Designing a minibinder against an H-NS-like protein from Massilia

The target was a DNA-binding protein from Massilia with an H-NS-like C-terminal domain. The site was a mostly helical stretch with a hydrophobic middle, flanked by polar and charged side chains.

Target sequence: MANIDLSGYNLAELKGLQFDIEKEIKNRQQQDVKKAREQILEIAQNMGISVEELLAKGTGKSKKAGGGAKVNPQYHNPADNSQTWTGRGRQPKWVVEALGKGKSLDDLRI

Starting binder, 91 residues long: SEEEEESEEERERRRRLLRMLLRIQRIQERILDILFNGLVFLLMRIAELRRAGDDEGAERTIDEFRGKFDAFEKVMEAYLKIKAAIFFNSQ

Folding the sequences together gives this model.
Amino acid sequence: MANIDLSGYNLAELKGLQFDIEKEIKNRQQQDVKKAREQILEIAQNMGISVEELLAKGTGKSKKAGGGAKVNPQYHNPADNSQTWTGRGRQPKWVVEALGKGKSLDDLRI
Amino acid sequence: SEEEEESEEERERRRRLLRMLLRIQRIQERILDILFNGLVFLLMRIAELRRAGDDEGAERTIDEFRGKFDAFEKVMEAYLKIKAAIFFNSQ
């Protein structure tokens, strides 16, 4: 028998307790994630790195002149949609293989 | 009884499931360790690049950090779900 006497509760009360317990478990799990996050950020502070700068979502842009650097993918592997390429820089292996099989870049364009 | 027999089969299935969950948890722990060490490495690189005056390199490394940090948090969330599943199946 559990250490908690449940016999004095009706069904609605038991369902309420179940909900409260599940909510508390989820809250404690999220606190553990938060602790791990804070540990990493504390290391950053100890290295003299600004946590605000590190996590700055409010600026939305890099220090560069207004964000030409954020490039949407222009190509994808038709066999595996998770494999994408912006068209910039070195060609991924899947692109090189597709070109070697006779496909063109236009064949891979989204 | 027949009910006991079915219960024994269910217990064996739960033991196999529990072993699989424990293996997944060990893999997740390795992934978290790799991600954590990678995040620390990126922090060291950011500090180095800033000291060298390479602000553009530091900003690119900060972007890498943000992506890996998000991945670390997501794997941690999945790890905690596996941990809960282990608890409920280990009665």

The binder met the site with two helices. The first lay against the target's Ile40, Ile43, Ala44, Met47 and Ile49, and the second ran from the target's Glu53 and Leu54 past Ile40 to Val33 and Gln29. All structures and changes in binding came from computer prediction, with nothing measured in the lab. Each variant was made from, and compared with, the best design so far, called the baseline.

The first variant put aspartate in place of the binder's Leu39, phenylalanine in place of Leu43, histidine in place of Asp55 and methionine in place of Phe65. Predicted affinity fell sharply, and the complex could not be modelled reliably. Leu39 and Phe65 had both rested on the target's Ile40, while Leu43 had nestled among its Ile43, Ala44, Met47, Ile49 and Leu54. A charge beside that oily surface was probably costly, but no single edit could be blamed.

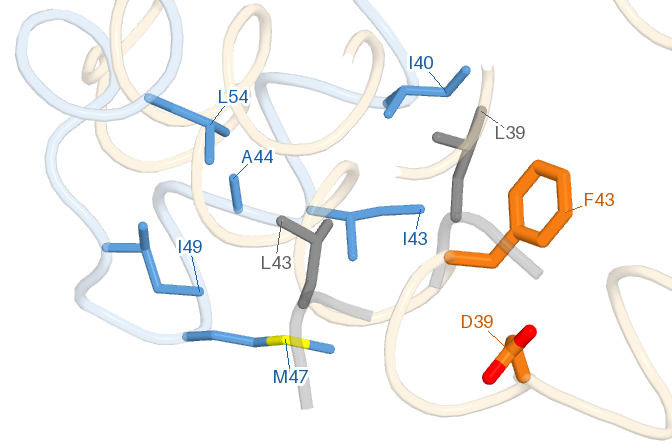
Phenylalanine for Leu43 and aspartate for Leu39, laid onto the baseline pose near the target's Ile40, Ile43 and Leu54, with old side chains gray, new ones orange and target residues blue. These views use one predicted model apiece and draw its polar contacts as dashes; the description keeps to bonds found in a majority of the models.

Tyrosine in place of the binder's Leu43 lowered predicted affinity. No dependable pose emerged, but a long, rigid ring with a polar tip may have been a poor match for the hydrophobic hollow that leucine had occupied.

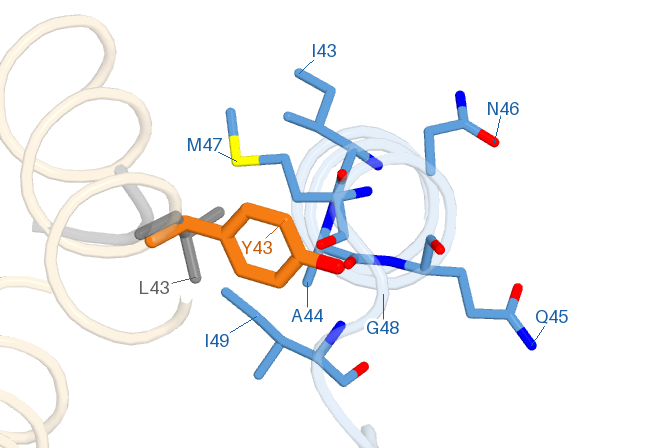
Tyrosine for Leu43, laid onto the baseline pose near the target's Ile43, Ala44, Met47 and Ile49.

With serine in place of the binder's Arg66, predicted affinity fell and the pose became uncertain. Arginine had hydrogen-bonded to the backbone of the target's Glu53 and Leu54, near the end of a helix, where exposed carbonyl oxygens welcome a positive donor. Serine was presumably too short to reach them.

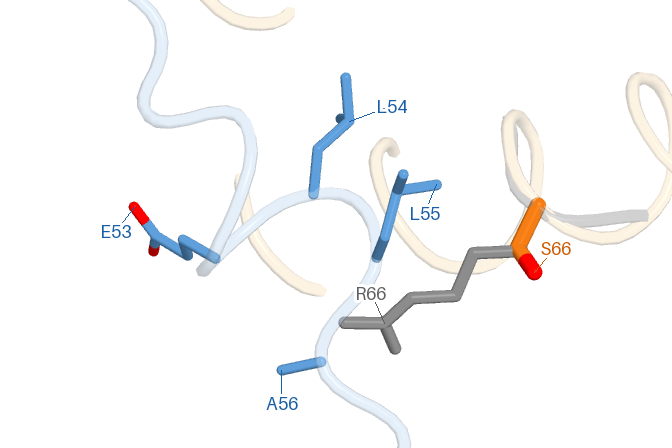
Serine for Arg66, laid onto the baseline pose near the target's Glu53 and Leu54.

Glutamine in place of the binder's Glu59 left predicted affinity about the same. The edit removed a negative charge close to the target's Glu53, but glutamine found no lasting partner and the pose shifted. The starting design remained the baseline.

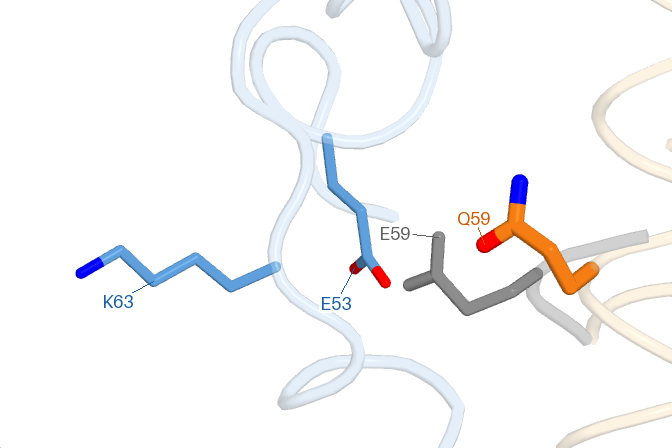
Glutamine for Glu59, with the target's Glu53 and Lys63.

Next came phenylalanine in place of the binder's Met76, and predicted affinity rose. Methionine had touched only the target's Val33, whereas the ring also covered Asp32 and Ala36. Alanine's small side chain leaves a shallow spot on a helix, which a flat ring plausibly filled. This variant became the baseline.

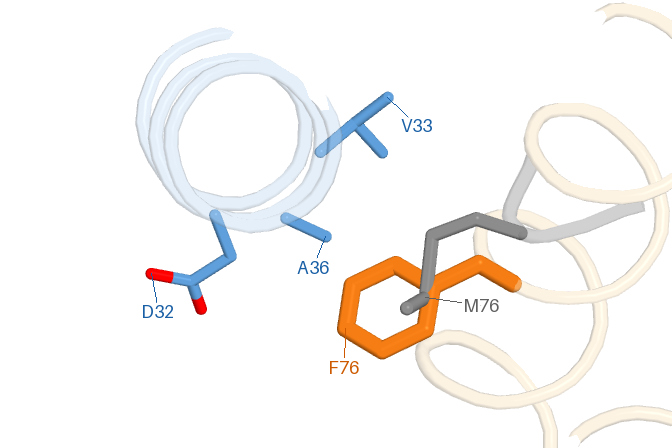
Phenylalanine for Met76, with the target's Asp32, Val33 and Ala36.

Lysine in place of the binder's Asp70 made little difference to predicted affinity and was not kept. A salt bridge to the target's Lys57 disappeared with nothing to replace it, suggesting that this pairing with a loop residue contributed little.

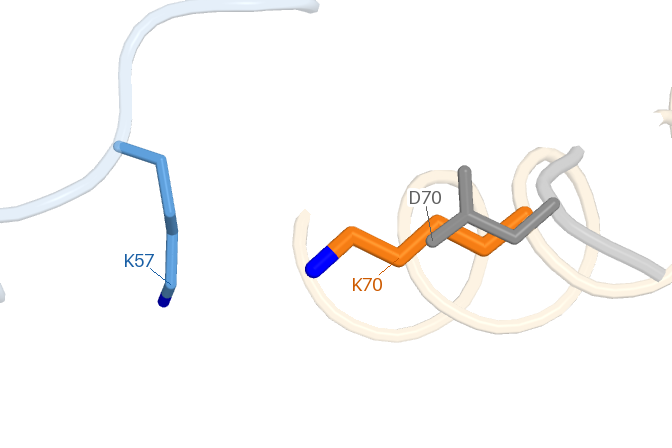
Lysine for Asp70, with the target's Lys57.

Isoleucine in place of the binder's new Phe76 sent predicted affinity down steeply, leaving no reliable pose. Isoleucine is hydrophobic too, but it is shorter than phenylalanine or methionine and branches next to the backbone. Covering the target's Val33 and its neighbours seemed to take reach as well as oiliness.

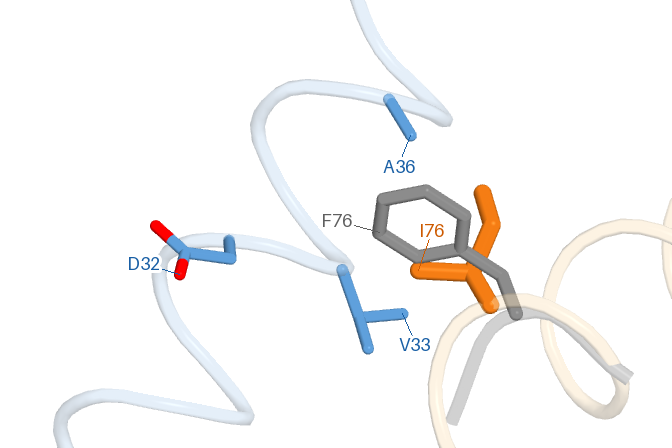
Isoleucine for Phe76, laid onto the baseline pose near the target's Asp32, Val33 and Ala36.

Leucine in place of the binder's Phe65 caused a large fall in predicted affinity. The ring had spanned the target's Ile40 and Leu54. The new pose was too uncertain to read, but a smaller side chain may have left a gap between them.

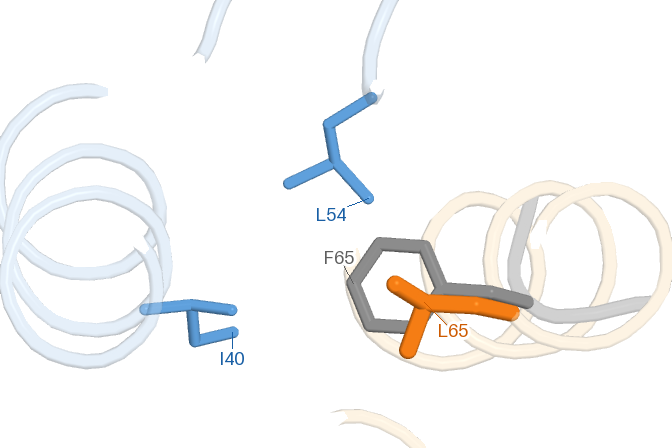
Leucine for Phe65, with the target's Ile40 and Leu54.

With tyrosine in place of the same Phe65, predicted affinity also fell a long way, again without a trustworthy pose. The ring remained, so the likely trouble was a hydroxyl pushed against the target's hydrocarbon side chains. Together, these two variants suggested that the position was particular about both shape and polarity.

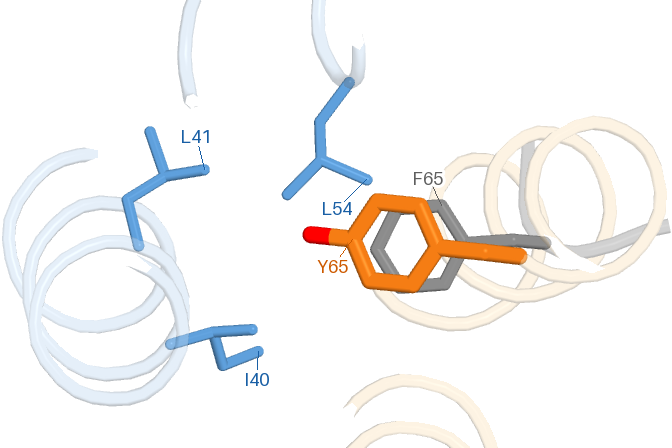
Tyrosine for Phe65, with the target's Ile40, Leu41 and Leu54.

Predicted affinity held level with histidine in place of the binder's Glu59, and the edit was dropped. Like glutamine, histidine removed the like-charge pairing with the target's Glu53 and made no stable contact. That repulsion was apparently mild.

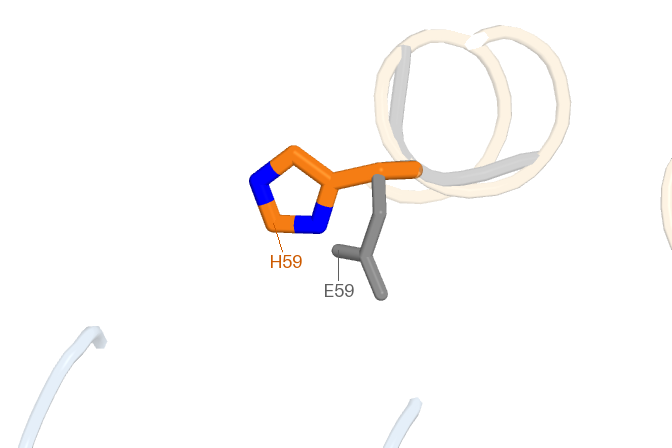
Histidine for Glu59, with the old binder laid onto the new pose and no target residue close enough to draw.

Another variant combined phenylalanine in place of the binder's Leu39, glutamine in place of Arg51, glutamate in place of Asp55 and asparagine in place of Phe72. Predicted affinity fell heavily. Phe39 leaned more fully on the target's Ile40, but Asn72 gave up the ring's packing on Ala36 and Ile40 and hydrogen-bonded to Arg37 instead. Gln51 stayed clear of the target, and Glu55 came near the like charge of its Glu53. As the pose moved, some new packing appeared, but the binder's Glu73 lost its salt bridge to Arg37 and Phe76 slipped off Asp32 and Ala36. Losing the ring at 72 was a plausible cause, though it was never tested alone.

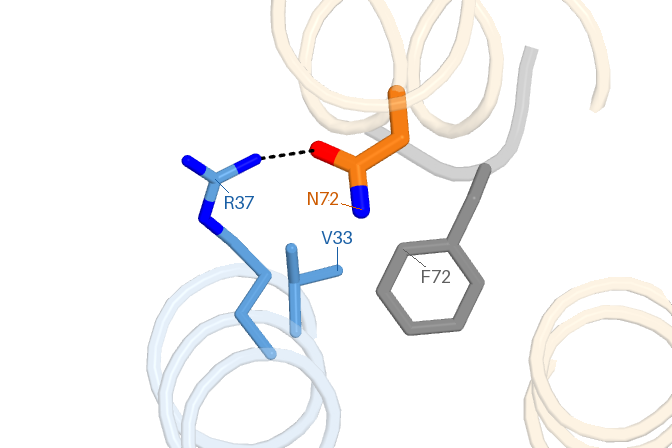
Asparagine for Phe72 near the target's Val33 and Arg37, with the old binder laid onto the new pose.

Leucine in place of the binder's Phe69 raised predicted affinity and gave a new baseline. The ring had touched the target's Arg37, Ile40, Leu41 and Leu55, while leucine kept only Ile40. The binder's Phe72 also lost touch with the target's Ala36, and its Leu80 with Asp32. These losses did not explain the gain, though a smaller side chain may have eased crowding.

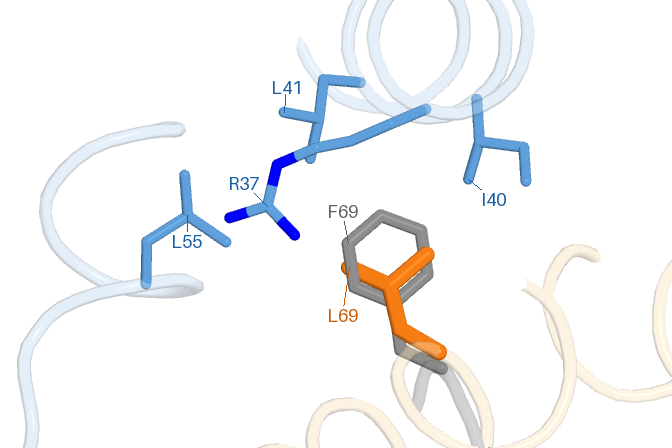
Leucine for Phe69, with the target's Arg37, Ile40, Leu41 and Leu55.

Asparagine in place of the binder's Leu80 brought predicted affinity down. It kept leucine's packing and backbone hydrogen bond with the target's Gln29, and added a hydrogen bond to that residue's backbone. Elsewhere the binder's Phe72 regained Ala36, but Leu69 came off Ile40 and Glu73 stopped packing on Arg37. An extra bond at the edge apparently did not make up for looser central packing.

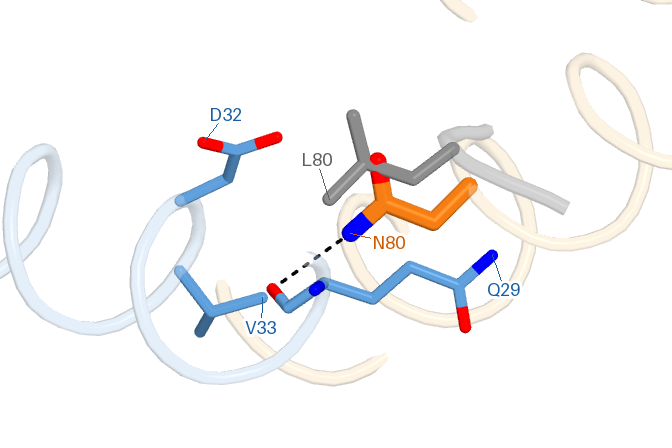
Asparagine for Leu80, with the target's Gln29, Asp32 and Val33.

Alanine in place of the binder's Asp63 left predicted affinity essentially unchanged, and the baseline stood. Neither side chain engaged the target in any steady way.

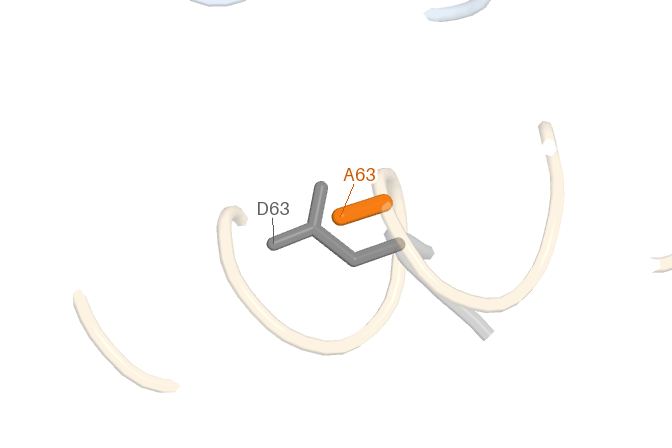
Alanine for Asp63, with no target residue close enough to draw.

The next variant had methionine in place of each of the binder's Ile27, Ile62 and Glu77, and lysine in place of Arg50. Predicted affinity rose, and all four edits were carried forward. Position 27 stayed away from the target, Lys50 preserved the salt bridge to its Glu53, and Met62 packed on Glu53 and Leu54 as isoleucine had. The clearest change was at 77, where a hydrogen bond to the target's Gln30 gave way to packing on Gln29 and Val33. That may have extended the hydrophobic cover beside the binder's Phe76, but the credit belonged to the set.

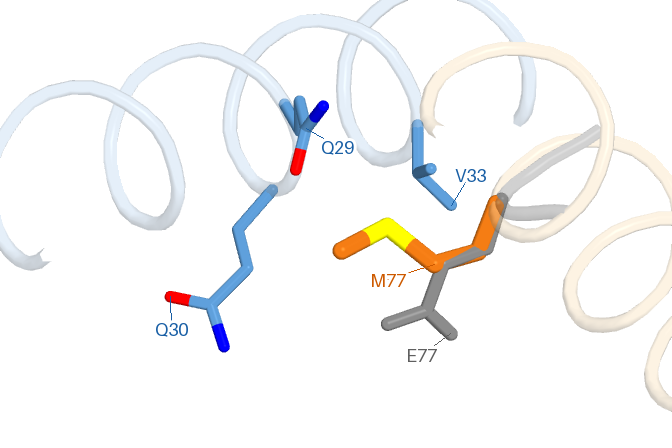
Methionine for Glu77, with the target's Gln29, Gln30 and Val33.

With methionine in place of the binder's Arg66 and Glu73, tyrosine in place of Phe76 and arginine in place of Met77, predicted affinity fell. Met66 touched the target's Gly58 but could not make arginine's backbone hydrogen bonds. Met73 added packing on Ala36 and forfeited the salt bridge to Arg37. Tyr76 no longer reached Asp32, nor Arg77 Gln29. Farther off, the binder's Phe88 met the target's Ile25, but its Leu43 left Leu54 and its Phe65 left Leu41. The lost polar anchors were likely contributors, consistent with the earlier serine at 66, although the edits could not be separated.

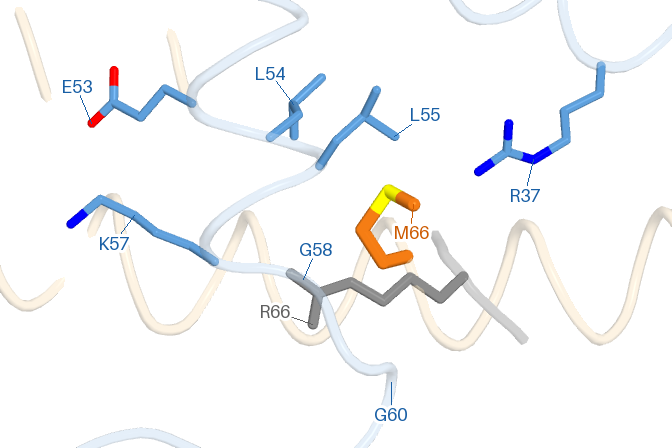
Methionine for Arg66, with the target's Glu53, Leu54, Lys57 and Gly58.

Histidine in place of the binder's Ala84 barely moved predicted affinity and was not retained. Alanine had only grazed the target's Gln29, while histidine reached Ile25. Packing this far from the middle of the site seemed to add little.

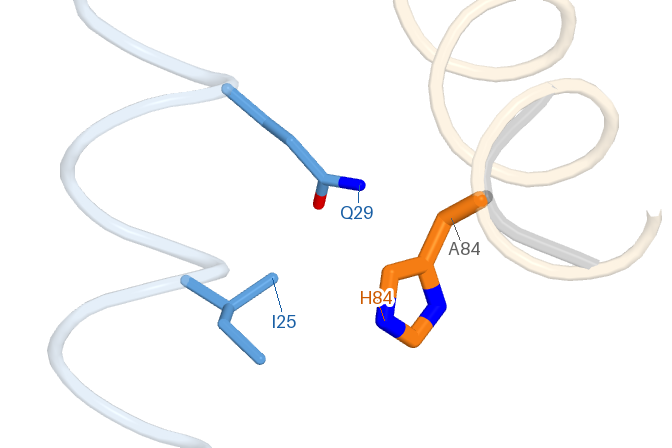
Histidine for Ala84 near the target's Ile25 and Gln29, with the old binder laid onto the new pose.

Tryptophan in place of the binder's Leu80 reduced predicted affinity. The large ring spread over the target's Ile25, Gln29 and Asp32 and hydrogen-bonded to Asp32, and neighbouring binder residues picked up contacts too. Yet the binder's Leu69 again lost the target's Ile40, as it had with asparagine at 80. Both replacements may have nudged the helix out of its seat.

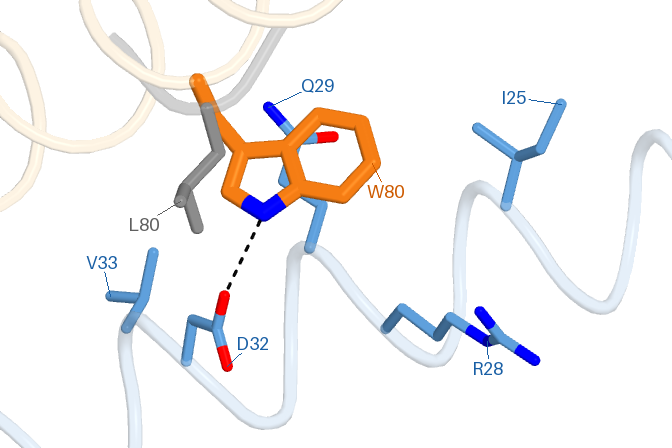
Tryptophan for Leu80, with the target's Ile25, Gln29 and Asp32.

The best design overall therefore carried Met27, Lys50, Met62, Leu69, Phe76 and Met77. Its predicted affinity was far above that of the start, and its interface was modelled with confidence.

Final binder: SEEEEESEEERERRRRLLRMLLRIQRMQERILDILFNGLVFLLMRIAELKRAGDDEGAERTMDEFRGKLDAFEKVFMAYLKIKAAIFFNSQ

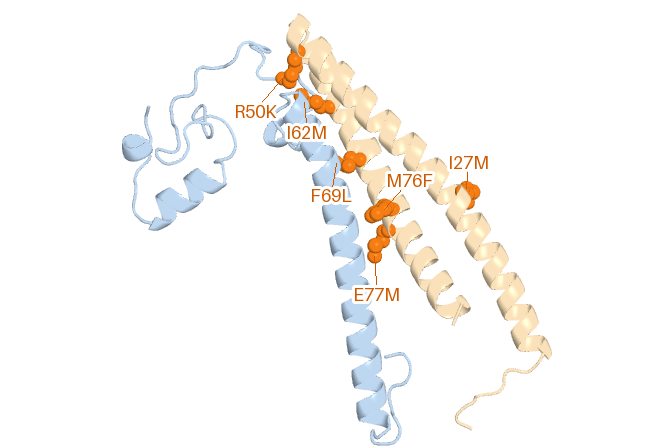
The whole final complex, with the target pale blue, the binder pale orange and the side chains that differ from the start as orange spheres.

Against this target, the predictions favored a well-fitted hydrophobic center. The binder's Phe36, Leu39, Phe65, Leu69 and Phe72 gathered around the target's Ile40, with Leu43 in the hollow by Met47 and Ile49. Shape mattered at each position tested singly: phenylalanine at 65, the smaller leucine at 69, and leucine over tyrosine at 43. Toward the target's Val33 and Gln29, they favored phenylalanine at 76 and leucine at 80, with methionine at 77 supported only as part of a group.

Among polar contacts, they favored arginine at the binder's position 66, reaching the backbone of the target's Glu53 and Leu54. The best design also paired its Glu73 with the target's Arg37 and its Lys50 with Glu53, though neither bridge was tested alone. The edits tried at binder positions 59, 63, 70 and 84 made little difference. The predictions disfavored hydroxyl-bearing rings in the hydrophobic center, a short branched side chain at 76, and extra contacts at the rim that came at the expense of packing on the target's Ile40.